# Side-chain replacements in a minibinder against a Paenibacillaceae kinase

The starting design is a helical minibinder of 81 residues that lays its third helix across a largely hydrophobic patch on its target, a serine/threonine protein kinase from Paenibacillaceae.

Target sequence, possibly one domain of the protein: MKSYRSLSERHRIRKAIKTLRLNYQILGSGKTRIVYDLDNGYVLKVAISKRGLKSNQTEFHLYNGYSDRIRKYLCPVIESGEGWIIMKKMNRMVELTERYKDKLPRIKRKFKRAGVTARSLRSKNLAVYRHRIKVIDYGSFKNVNP

Starting binder: MEVTKEDFEELKKYKNSPNLMKKLKKVLERVGLPLEKFKTKEQKAEYIKGLVILRLAIKYVENFTFEKFEKIVEKMKKLLS

Co-folded model of the target and the binder:
Amino acid sequence: MKSYRSLSERHRIRKAIKTLRLNYQILGSGKTRIVYDLDNGYVLKVAISKRGLKSNQTEFHLYNGYSDRIRKYLCPVIESGEGWIIMKKMNRMVELTERYKDKLPRIKRKFKRAGVTARSLRSKNLAVYRHRIKVIDYGSFKNVNP
Amino acid sequence: MEVTKEDFEELKKYKNSPNLMKKLKKVLERVGLPLEKFKTKEQKAEYIKGLVILRLAIKYVENFTFEKFEKIVEKMKKLLS
């Protein structure tokens, strides 16, 4: 079976949501966003403050506005709209091993060279997917280019 | 006021349109569910969740029925006391 890179995100969403439910479990509730598990490999993040709106916008902008040099370290954004964003569900690391801990300074420098200040690079905000570190929540990243 | 089968069928005509969300909001407003009536942060989040669920169902779920559409709207109404 062959994985097609050119498959649209709409096609993946369509396959993933064949059985839609009325209630979804809350995975997280903070001061800025509520995160719902869509039970299909994706999450819905709903902004509940102005800072939450900015976090959604940052995630959408960073994932879609940069090259694969840094996008490959970011949890994929699937869709977004006013007040909401759908992203791939990723399981956070239980423990940040020496192997991955040693990679974080290099990853942070890659973001900095692209004009992005990376934040919250801790195990509870990191996943490993296909042997690569992924940042789960990057709504707090800063664009140092005005 | 309640959603009608005509509302549902009209929305389905727009399932691939970038305007689907706008049309959904207008239907919800007509039946007494404007965003402004959802007062708390939690209520506003439930409004947005309901909107996104309806959008996903209309766009991607081939056997999404009016009865399921109506149930979601009624659940959203119950969030207003």
């Amino acid at each position: 079976m062959k994985s097609y890179r050119s498959l649209s995100e709409r096609h993946r969403i369509r396959k993933a949501i064949k059985t839609l439910r009325l209630n979804y479990q809350i995975l997280g509730s903070g001061k800025t966003r509520i995160v719902y598990d869509l039970d299909n490999g994706y999450v819905l993040k709903v902004a509940i403050s102005k800072r939450g709106l900015k976090s959604n916008q940052t995630e959408f902008h960073l994932y879609n506005g940069y090259s694969d040099r840094i996008r490959k370290y970011l949890c994929p954004v699937i869709e977004s709209g006013e007040g909401w964003i759908i992203m791939k569900k990723m399981n956070r690391m239980v423990e940040l091993t020496e192997r991955y801990k040693d990679k974080l300074p290099r990853i942070k420098r890659k973001f900095k060279r692209a004009g992005v200040t990376a934040r919250s690079l801790r195990s509870k905000n990191l996943a490993v997917y296909r042997h690569r570190i992924k940042v789960i929540d990057y709504g707090s990243f800063k664009n140092v280019n005005p | 006021m309640e959603v009608t089968k005509e509302d549902f069928e009209e929305l389905k005509k727009y399932k691939n349109s970038p305007n689907l969300m706008k049309k959904l909001k207008k239907v919800l407003e007509r039946v007494g569910l404007p965003l402004e009536k959802f007062k708390t942060k939690e209520q506003k989040a439930e409004y947005i969740k309901g909107l996104v669920i309806l959008r996903l169902a209309i766009k991607y779920v081939e056997n999404f029925t009016f009865e399921k559409f109506e149930k979601i709207v009624e659940k959203m109404k119950k969030l207003l006391s």

Along helix 3, binder Ala45, Ile48, Lys49 and Val52 cover a strand surface formed by target Tyr36, Leu44, Val46 and Trp84. Binder Ile53 meets Tyr24 in a target loop, while binder Leu56 and Tyr60 reach Ile17 in a target helix. Binder Arg55 forms a salt bridge with target Glu79, and binder helices 2 and 4 add flanking contacts.

All structures and binding outcomes here are computed, not measured. Each step makes a replacement in the working design, the best binder so far.

## Step 1: p.Lys49Ala

Where does the p.Lys49Ala variant stand relative to the starting design in predicted binding?

Result: Ahead, and it becomes the working design. Binder Lys49 rests against target Tyr36 and Leu44, whereas alanine sits against target Tyr24 and Tyr36. Binder Glu42 now reaches target Ile34, binder Glu46 gains a backbone hydrogen bond to target Tyr36, and binder Phe64 meets target Leu22, although binder Met21 leaves target Trp84. Removing a long, charged side chain from hydrophobic surroundings probably lets the helix settle more comfortably.

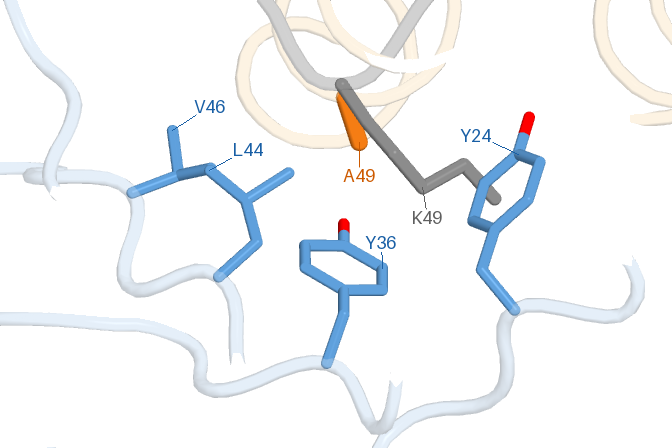
p.Lys49Ala, with the old side chain in gray, the new one in orange, and target Tyr24, Tyr36, Leu44 and Val46 in blue. The close-ups each come from a single predicted structure, whose polar contacts are dashed; a bond that most other predictions lack is treated as absent in the text.

## Step 2: p.Glu42Gln

Does p.Glu42Gln make the modelled association less stable?

Result: Yes, far less stable, so Glu42 stays. At this position early in helix 3, both side chains lie against target Ile34, but with glutamine the backbone hydrogen bond between binder Glu46 and target Tyr36 disappears. The replacement removes a negative charge while roughly preserving shape, so the charge may help position the helix, though no salt bridge accounts for this.

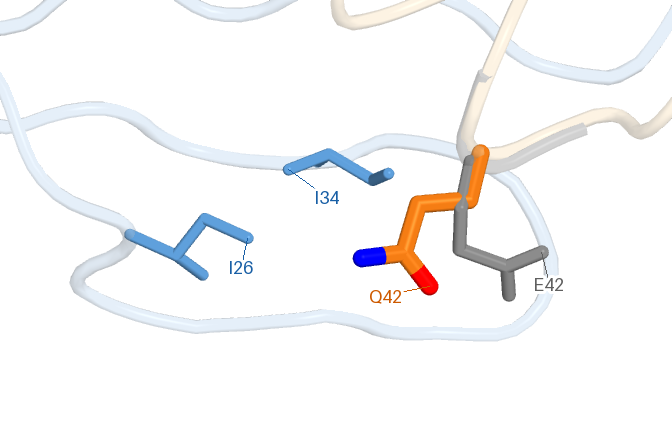
p.Glu42Gln beside target Ile26 and Ile34.

## Step 3: p.Arg55Tyr

Evaluate p.Arg55Tyr: better binder, worse binder, or equivalent?

Result: A far worse binder by prediction, and Arg55 is kept. From helix 3, the arginine pairs with the negatively charged target Glu79. Tyrosine cannot form that salt bridge, which is a plausible cause, but the variant cannot be placed reliably and its new contacts are unknown.

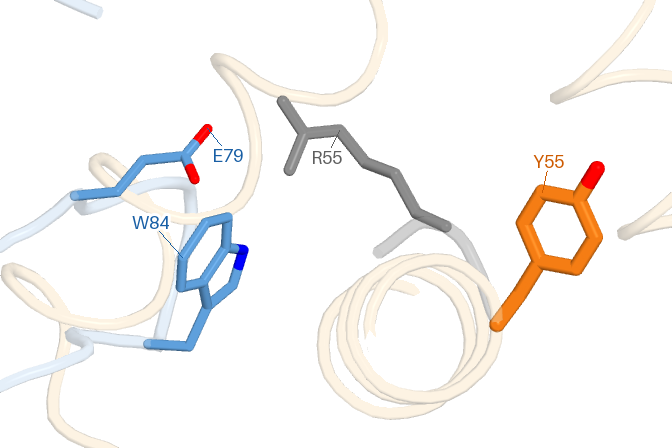
p.Arg55Tyr laid onto the earlier design's pose, near target Glu79 and Trp84.

## Step 4: p.Ile53Val

How does p.Ile53Val compare with the working design in predicted binding?

Result: It comes out ahead, and Val53 is carried forward with Ala49. Isoleucine at this helix 3 position contacts target Tyr24, while valine contacts both target Leu22 and Tyr24. Valine remains branched and hydrophobic but is one carbon smaller, which seems to fit this loop better.

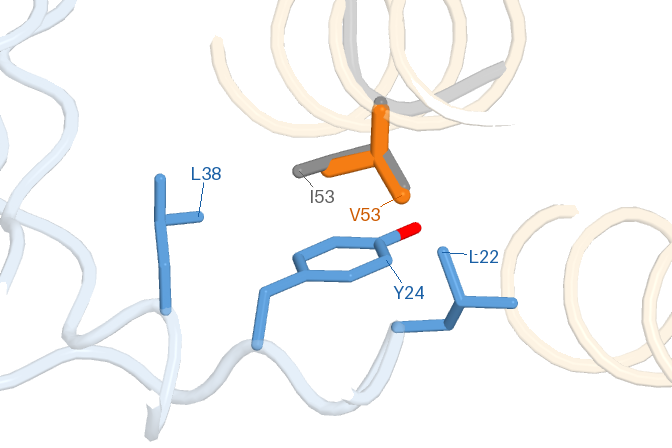
p.Ile53Val with target Leu22, Tyr24 and Leu38.

## Step 5: p.Lys59Arg

Is the complex expected to be less stable with p.Lys59Arg?

Result: Yes, less stable, and Lys59 remains. In the working design this helix 3 lysine has no consistent partner, and arginine only grazes target Glu79. Binder Val61 gains contact with target Ile17, but binder Val53 and Lys68 both leave target Leu22, and binder Glu46 loses a hydrogen bond to target Tyr24. The losses along the loop appear to outweigh the gains.

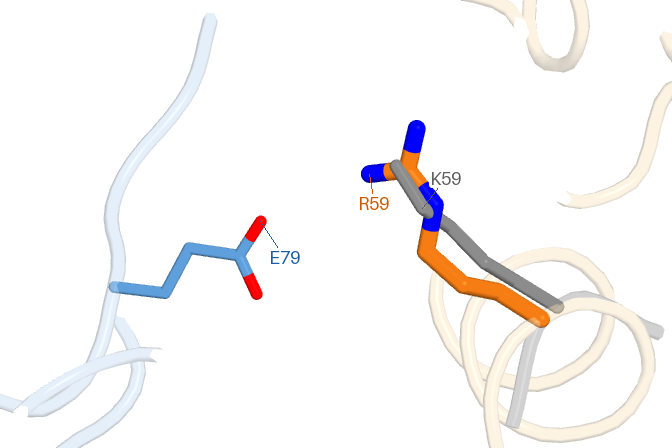
p.Lys59Arg near target Glu79.

## Step 6: p.Ala57Lys

Does p.Ala57Lys give a better, worse or equivalent binder?

Result: A much worse one, as computed, so Ala57 stays. This helix 3 alanine sits at the edge of contact with target Leu20 and Leu22. The lysine variant yields no trustworthy arrangement, but a long, charged side chain is probably hard to accommodate beside those leucines.

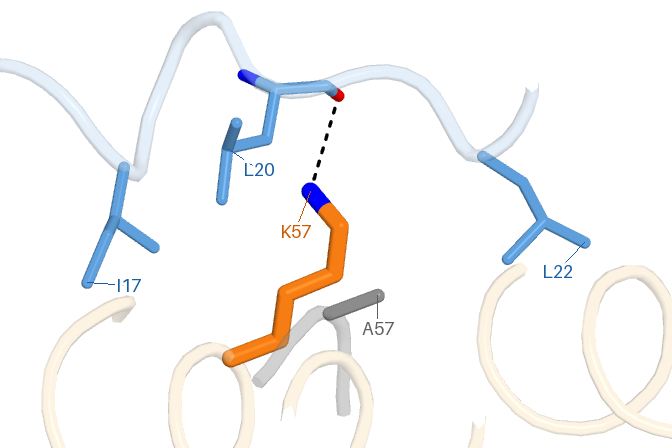
p.Ala57Lys with target Ile17, Leu20 and Leu22.

## Step 7: p.Glu46Pro

Where does p.Glu46Pro place the design in predicted binding?

Result: Far behind the working design, and it is dropped. Binder Glu46 leans on target Tyr24, hydrogen-bonds to it, and makes a backbone hydrogen bond to target Tyr36. Proline still lies against target Tyr24, with a backbone hydrogen bond there, but the link to target Tyr36 is gone. Binder Glu42 and Ala45 also lose target Ile34, and binder Val53 loses target Tyr24. Proline lacks an amide hydrogen and restricts the backbone, so it may distort this part of helix 3.

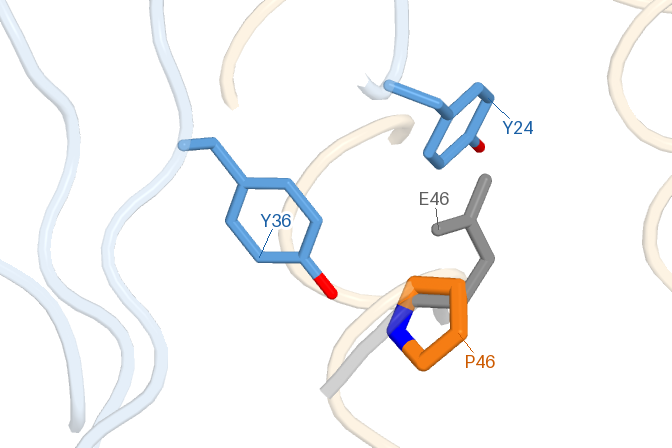
p.Glu46Pro beside target Tyr24 and Tyr36.

## Step 8: p.Lys68His

Does p.Lys68His destabilize the modelled complex?

Result: Yes, greatly, and Lys68 is retained. Both residues reach from helix 4 to target Leu22. With histidine, binder Val53 loses that leucine while binder Val61 picks up target Ile17. A rigid ring may share the leucine less readily than a flexible chain does, though these modest changes do not explain so large an effect.

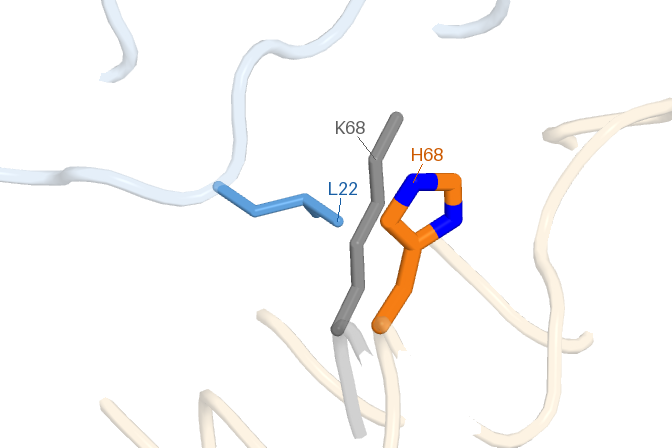
p.Lys68His next to target Leu22.

## Step 9: p.Phe64Val

Evaluate p.Phe64Val: is the binder better, worse or equivalent?

Result: Better, by prediction, so Val64 joins Ala49 and Val53 in the working design. Phe64, in a binder loop, presses against target Leu22, which valine only brushes. The gains lie elsewhere: binder Ala45 makes a backbone hydrogen bond to target Tyr36, binder Arg55 rests on target Trp84, and binder Tyr60 hydrogen-bonds to target Glu79. Trimming a bulky peripheral residue may let helix 3 seat better along its length.

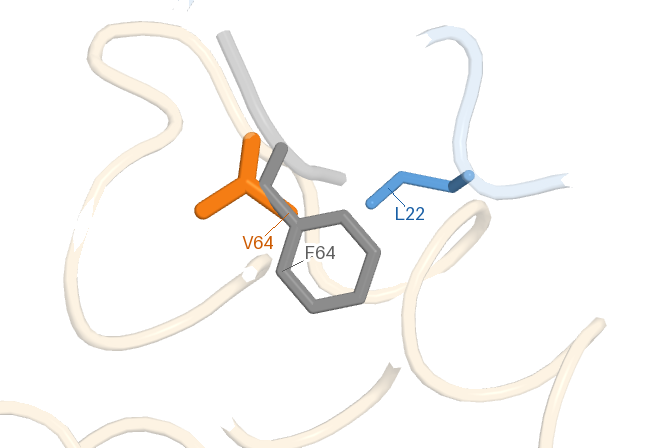
p.Phe64Val near target Leu22.

## Step 10: p.Glu46Tyr

Is p.Glu46Tyr ahead of, behind or level with the working design in computed binding?

Result: Far behind, and Glu46 stays. The glutamate's backbone hydrogen bond to target Tyr36 gives way to a glancing contact, and the binder shifts. Binder Ala45 loses its own backbone bond to target Tyr36, and packing is lost between binder Ala57 and target Leu22 and between binder Tyr60 and target Glu79. Tyrosine and proline both sacrifice the link from position 46 to target Tyr36, suggesting that glutamate supports the required geometry.

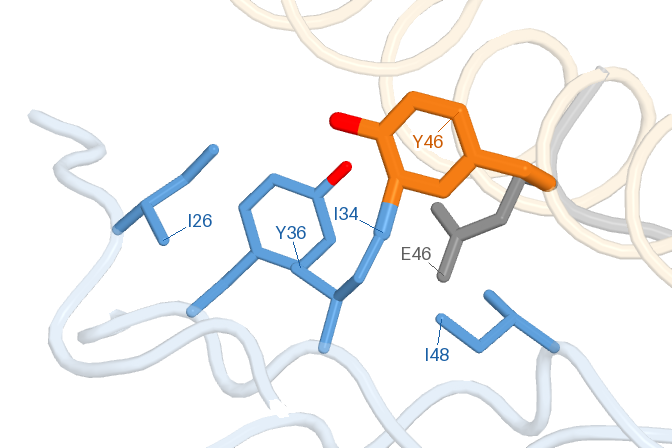
p.Glu46Tyr, with the old binder laid onto the new pose, near target Ile26, Ile34, Tyr36 and Ile48.

## Step 11: p.Ala45Val

Does p.Ala45Val weaken the predicted association?

Result: Yes, by a wide margin, so Ala45 is kept. This helix 3 alanine nestles among target Ile34, Tyr36 and Val46 and has a backbone hydrogen bond to the tyrosine. No dependable pose emerges with valine. The likely reason is that the space fits a methyl group and little more.

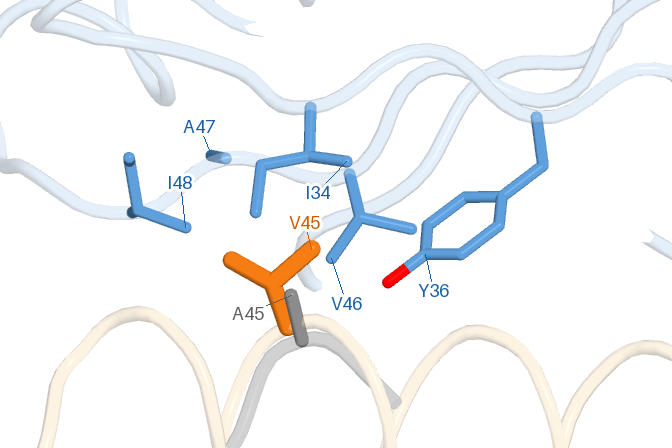
p.Ala45Val laid onto the earlier design's pose, among target residues including Ile34, Tyr36 and Val46.

## Step 12: p.Val53Trp

Is the p.Val53Trp variant a better, worse or equivalent binder?

Result: It is predicted to be far worse, and Val53 remains. Tryptophan keeps valine's partners, target Leu22 and Tyr24, and spreads to target Leu20, Asn23 and Leu38. Binder Val61 also gains target Ile17, but binder Ala45 loses its backbone hydrogen bond to target Tyr36. The large ring may wedge the helix out of position, so broader contact need not mean a better fit.

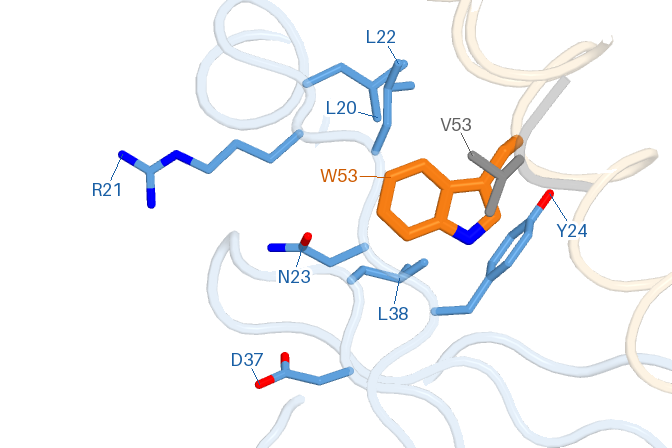
p.Val53Trp among target residues including Leu20, Leu22, Asn23, Tyr24 and Leu38.

## Step 13: p.Ile48Met

Where does p.Ile48Met stand against the working design in predicted binding?

Result: About level, and the working design keeps Ile48. Either side chain extends from helix 3 to target Val46 and Trp84. The two are similar in size and hydrophobicity, and this spot seems to tolerate both branched and unbranched shapes.

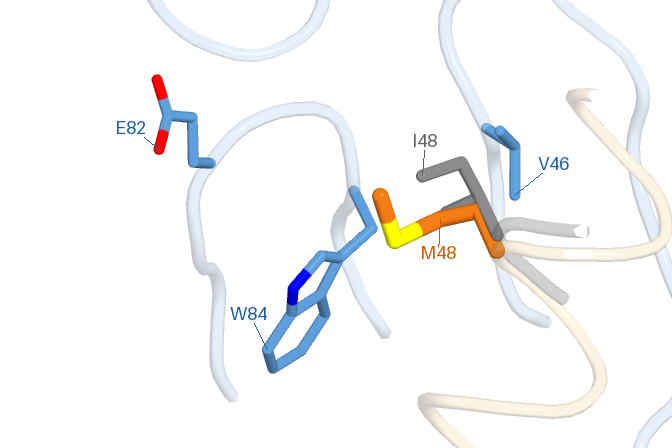
p.Ile48Met with target Val46, Glu82 and Trp84.

## Step 14: p.Ala45His

Does p.Ala45His make the computed complex less stable?

Result: Yes, much less stable, and Ala45 stays. Histidine puts a polar ring where alanine fits against target Ile34, Tyr36 and Val46, and the variant's placement is uncertain. Valine and histidine differ chemically but are both larger than alanine, which points to size as the limit.

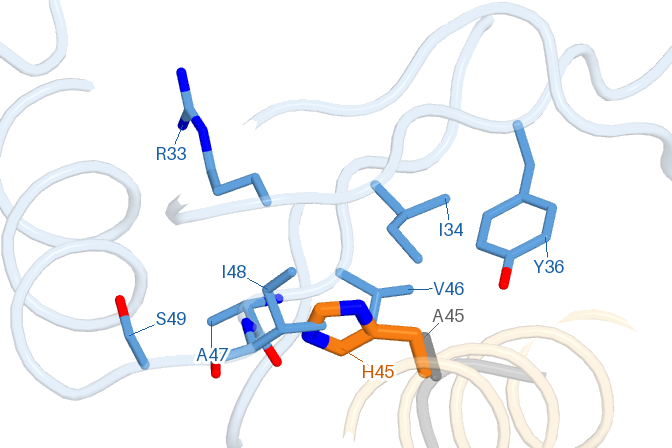
p.Ala45His laid onto the earlier design's pose, near target residues including Ile34, Tyr36, Val46 and Ile48.

## Step 15: p.Val53His

Evaluate p.Val53His: better, worse or equivalent?

Result: A far worse binder in the prediction, so Val53 is kept. Valine contacts target Leu22 and Tyr24, while histidine gives no pose firm enough to interpret. Isoleucine, tryptophan and histidine all trail valine here, suggesting that the site prefers a compact hydrophobic group.

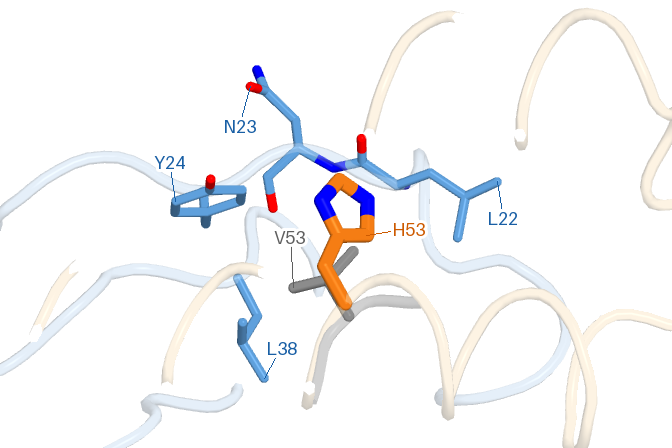
p.Val53His laid onto the earlier design's pose, beside target Leu22, Asn23, Tyr24 and Leu38.

## Step 16: p.Lys25Glu

How does p.Lys25Glu fare against the working design in modelled binding?

Result: It falls far behind, and Lys25 stays. Neither residue at this helix 2 position holds a consistent target contact, yet the binder moves. Binder Ile48, Leu56 and Ala57 lose target Trp84, Leu20 and Leu22, respectively. In the starting design binder Lys25 forms a salt bridge with target Glu82, so reversing its charge may cause repulsion at a distance, though the contacts do not establish this.

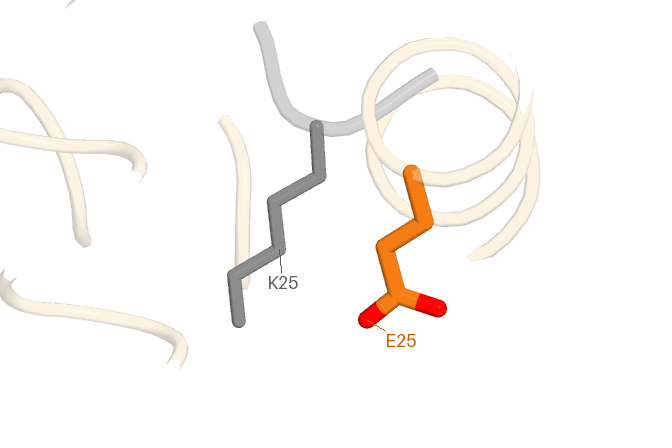
p.Lys25Glu, with the old binder laid onto the new pose and no target residue close enough to draw.

## The design with p.Lys49Ala + p.Ile53Val + p.Phe64Val

The best design overall carries these three replacements, each of which makes a side chain smaller. It is predicted to bind far better than the starting design, and its interface is modelled with confidence.

Final binder: MEVTKEDFEELKKYKNSPNLMKKLKKVLERVGLPLEKFKTKEQKAEYIAGLVVLRLAIKYVENVTFEKFEKIVEKMKKLLS

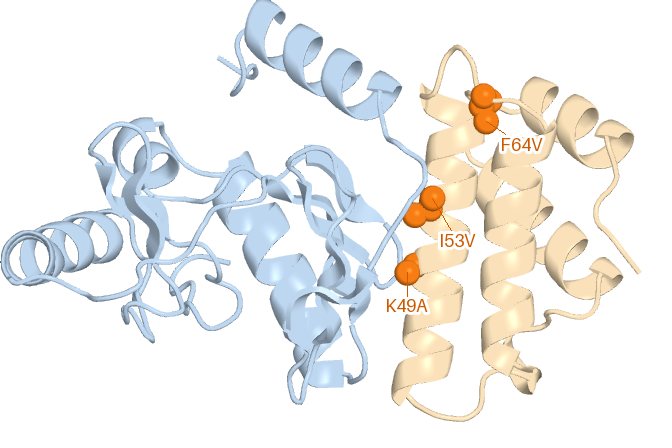
The final complex, with the target in pale blue, the binder in pale orange, and binder Ala49, Val53 and Val64 as orange spheres.

## What this target wants from a binder

The predictions favor a closely seated helix 3 with small side chains on its contact face: Ala45 against target Ile34, Tyr36 and Val46, Ala49 against target Tyr24 and Tyr36, and Val53 and Ala57 at the loop around target Leu22. Binder Ile48, Val52 and Leu56 provide hydrophobic cover for the target strands, with methionine about as suitable at binder position 48. In the binder loop, valine is preferred to phenylalanine at position 64.

Among polar features, they favor backbone hydrogen bonds from binder positions 45 and 46 to target Tyr36, and binder Arg55 and Tyr60 facing target Glu79. They also favor keeping binder Glu42, Glu46, Lys25, Lys59 and Lys68, even where direct contacts give little reason. They argue against extra bulk at binder positions 45 and 53, lysine at 49 or 57, proline or tyrosine at 46, tyrosine at 55, and a charge reversal at 25.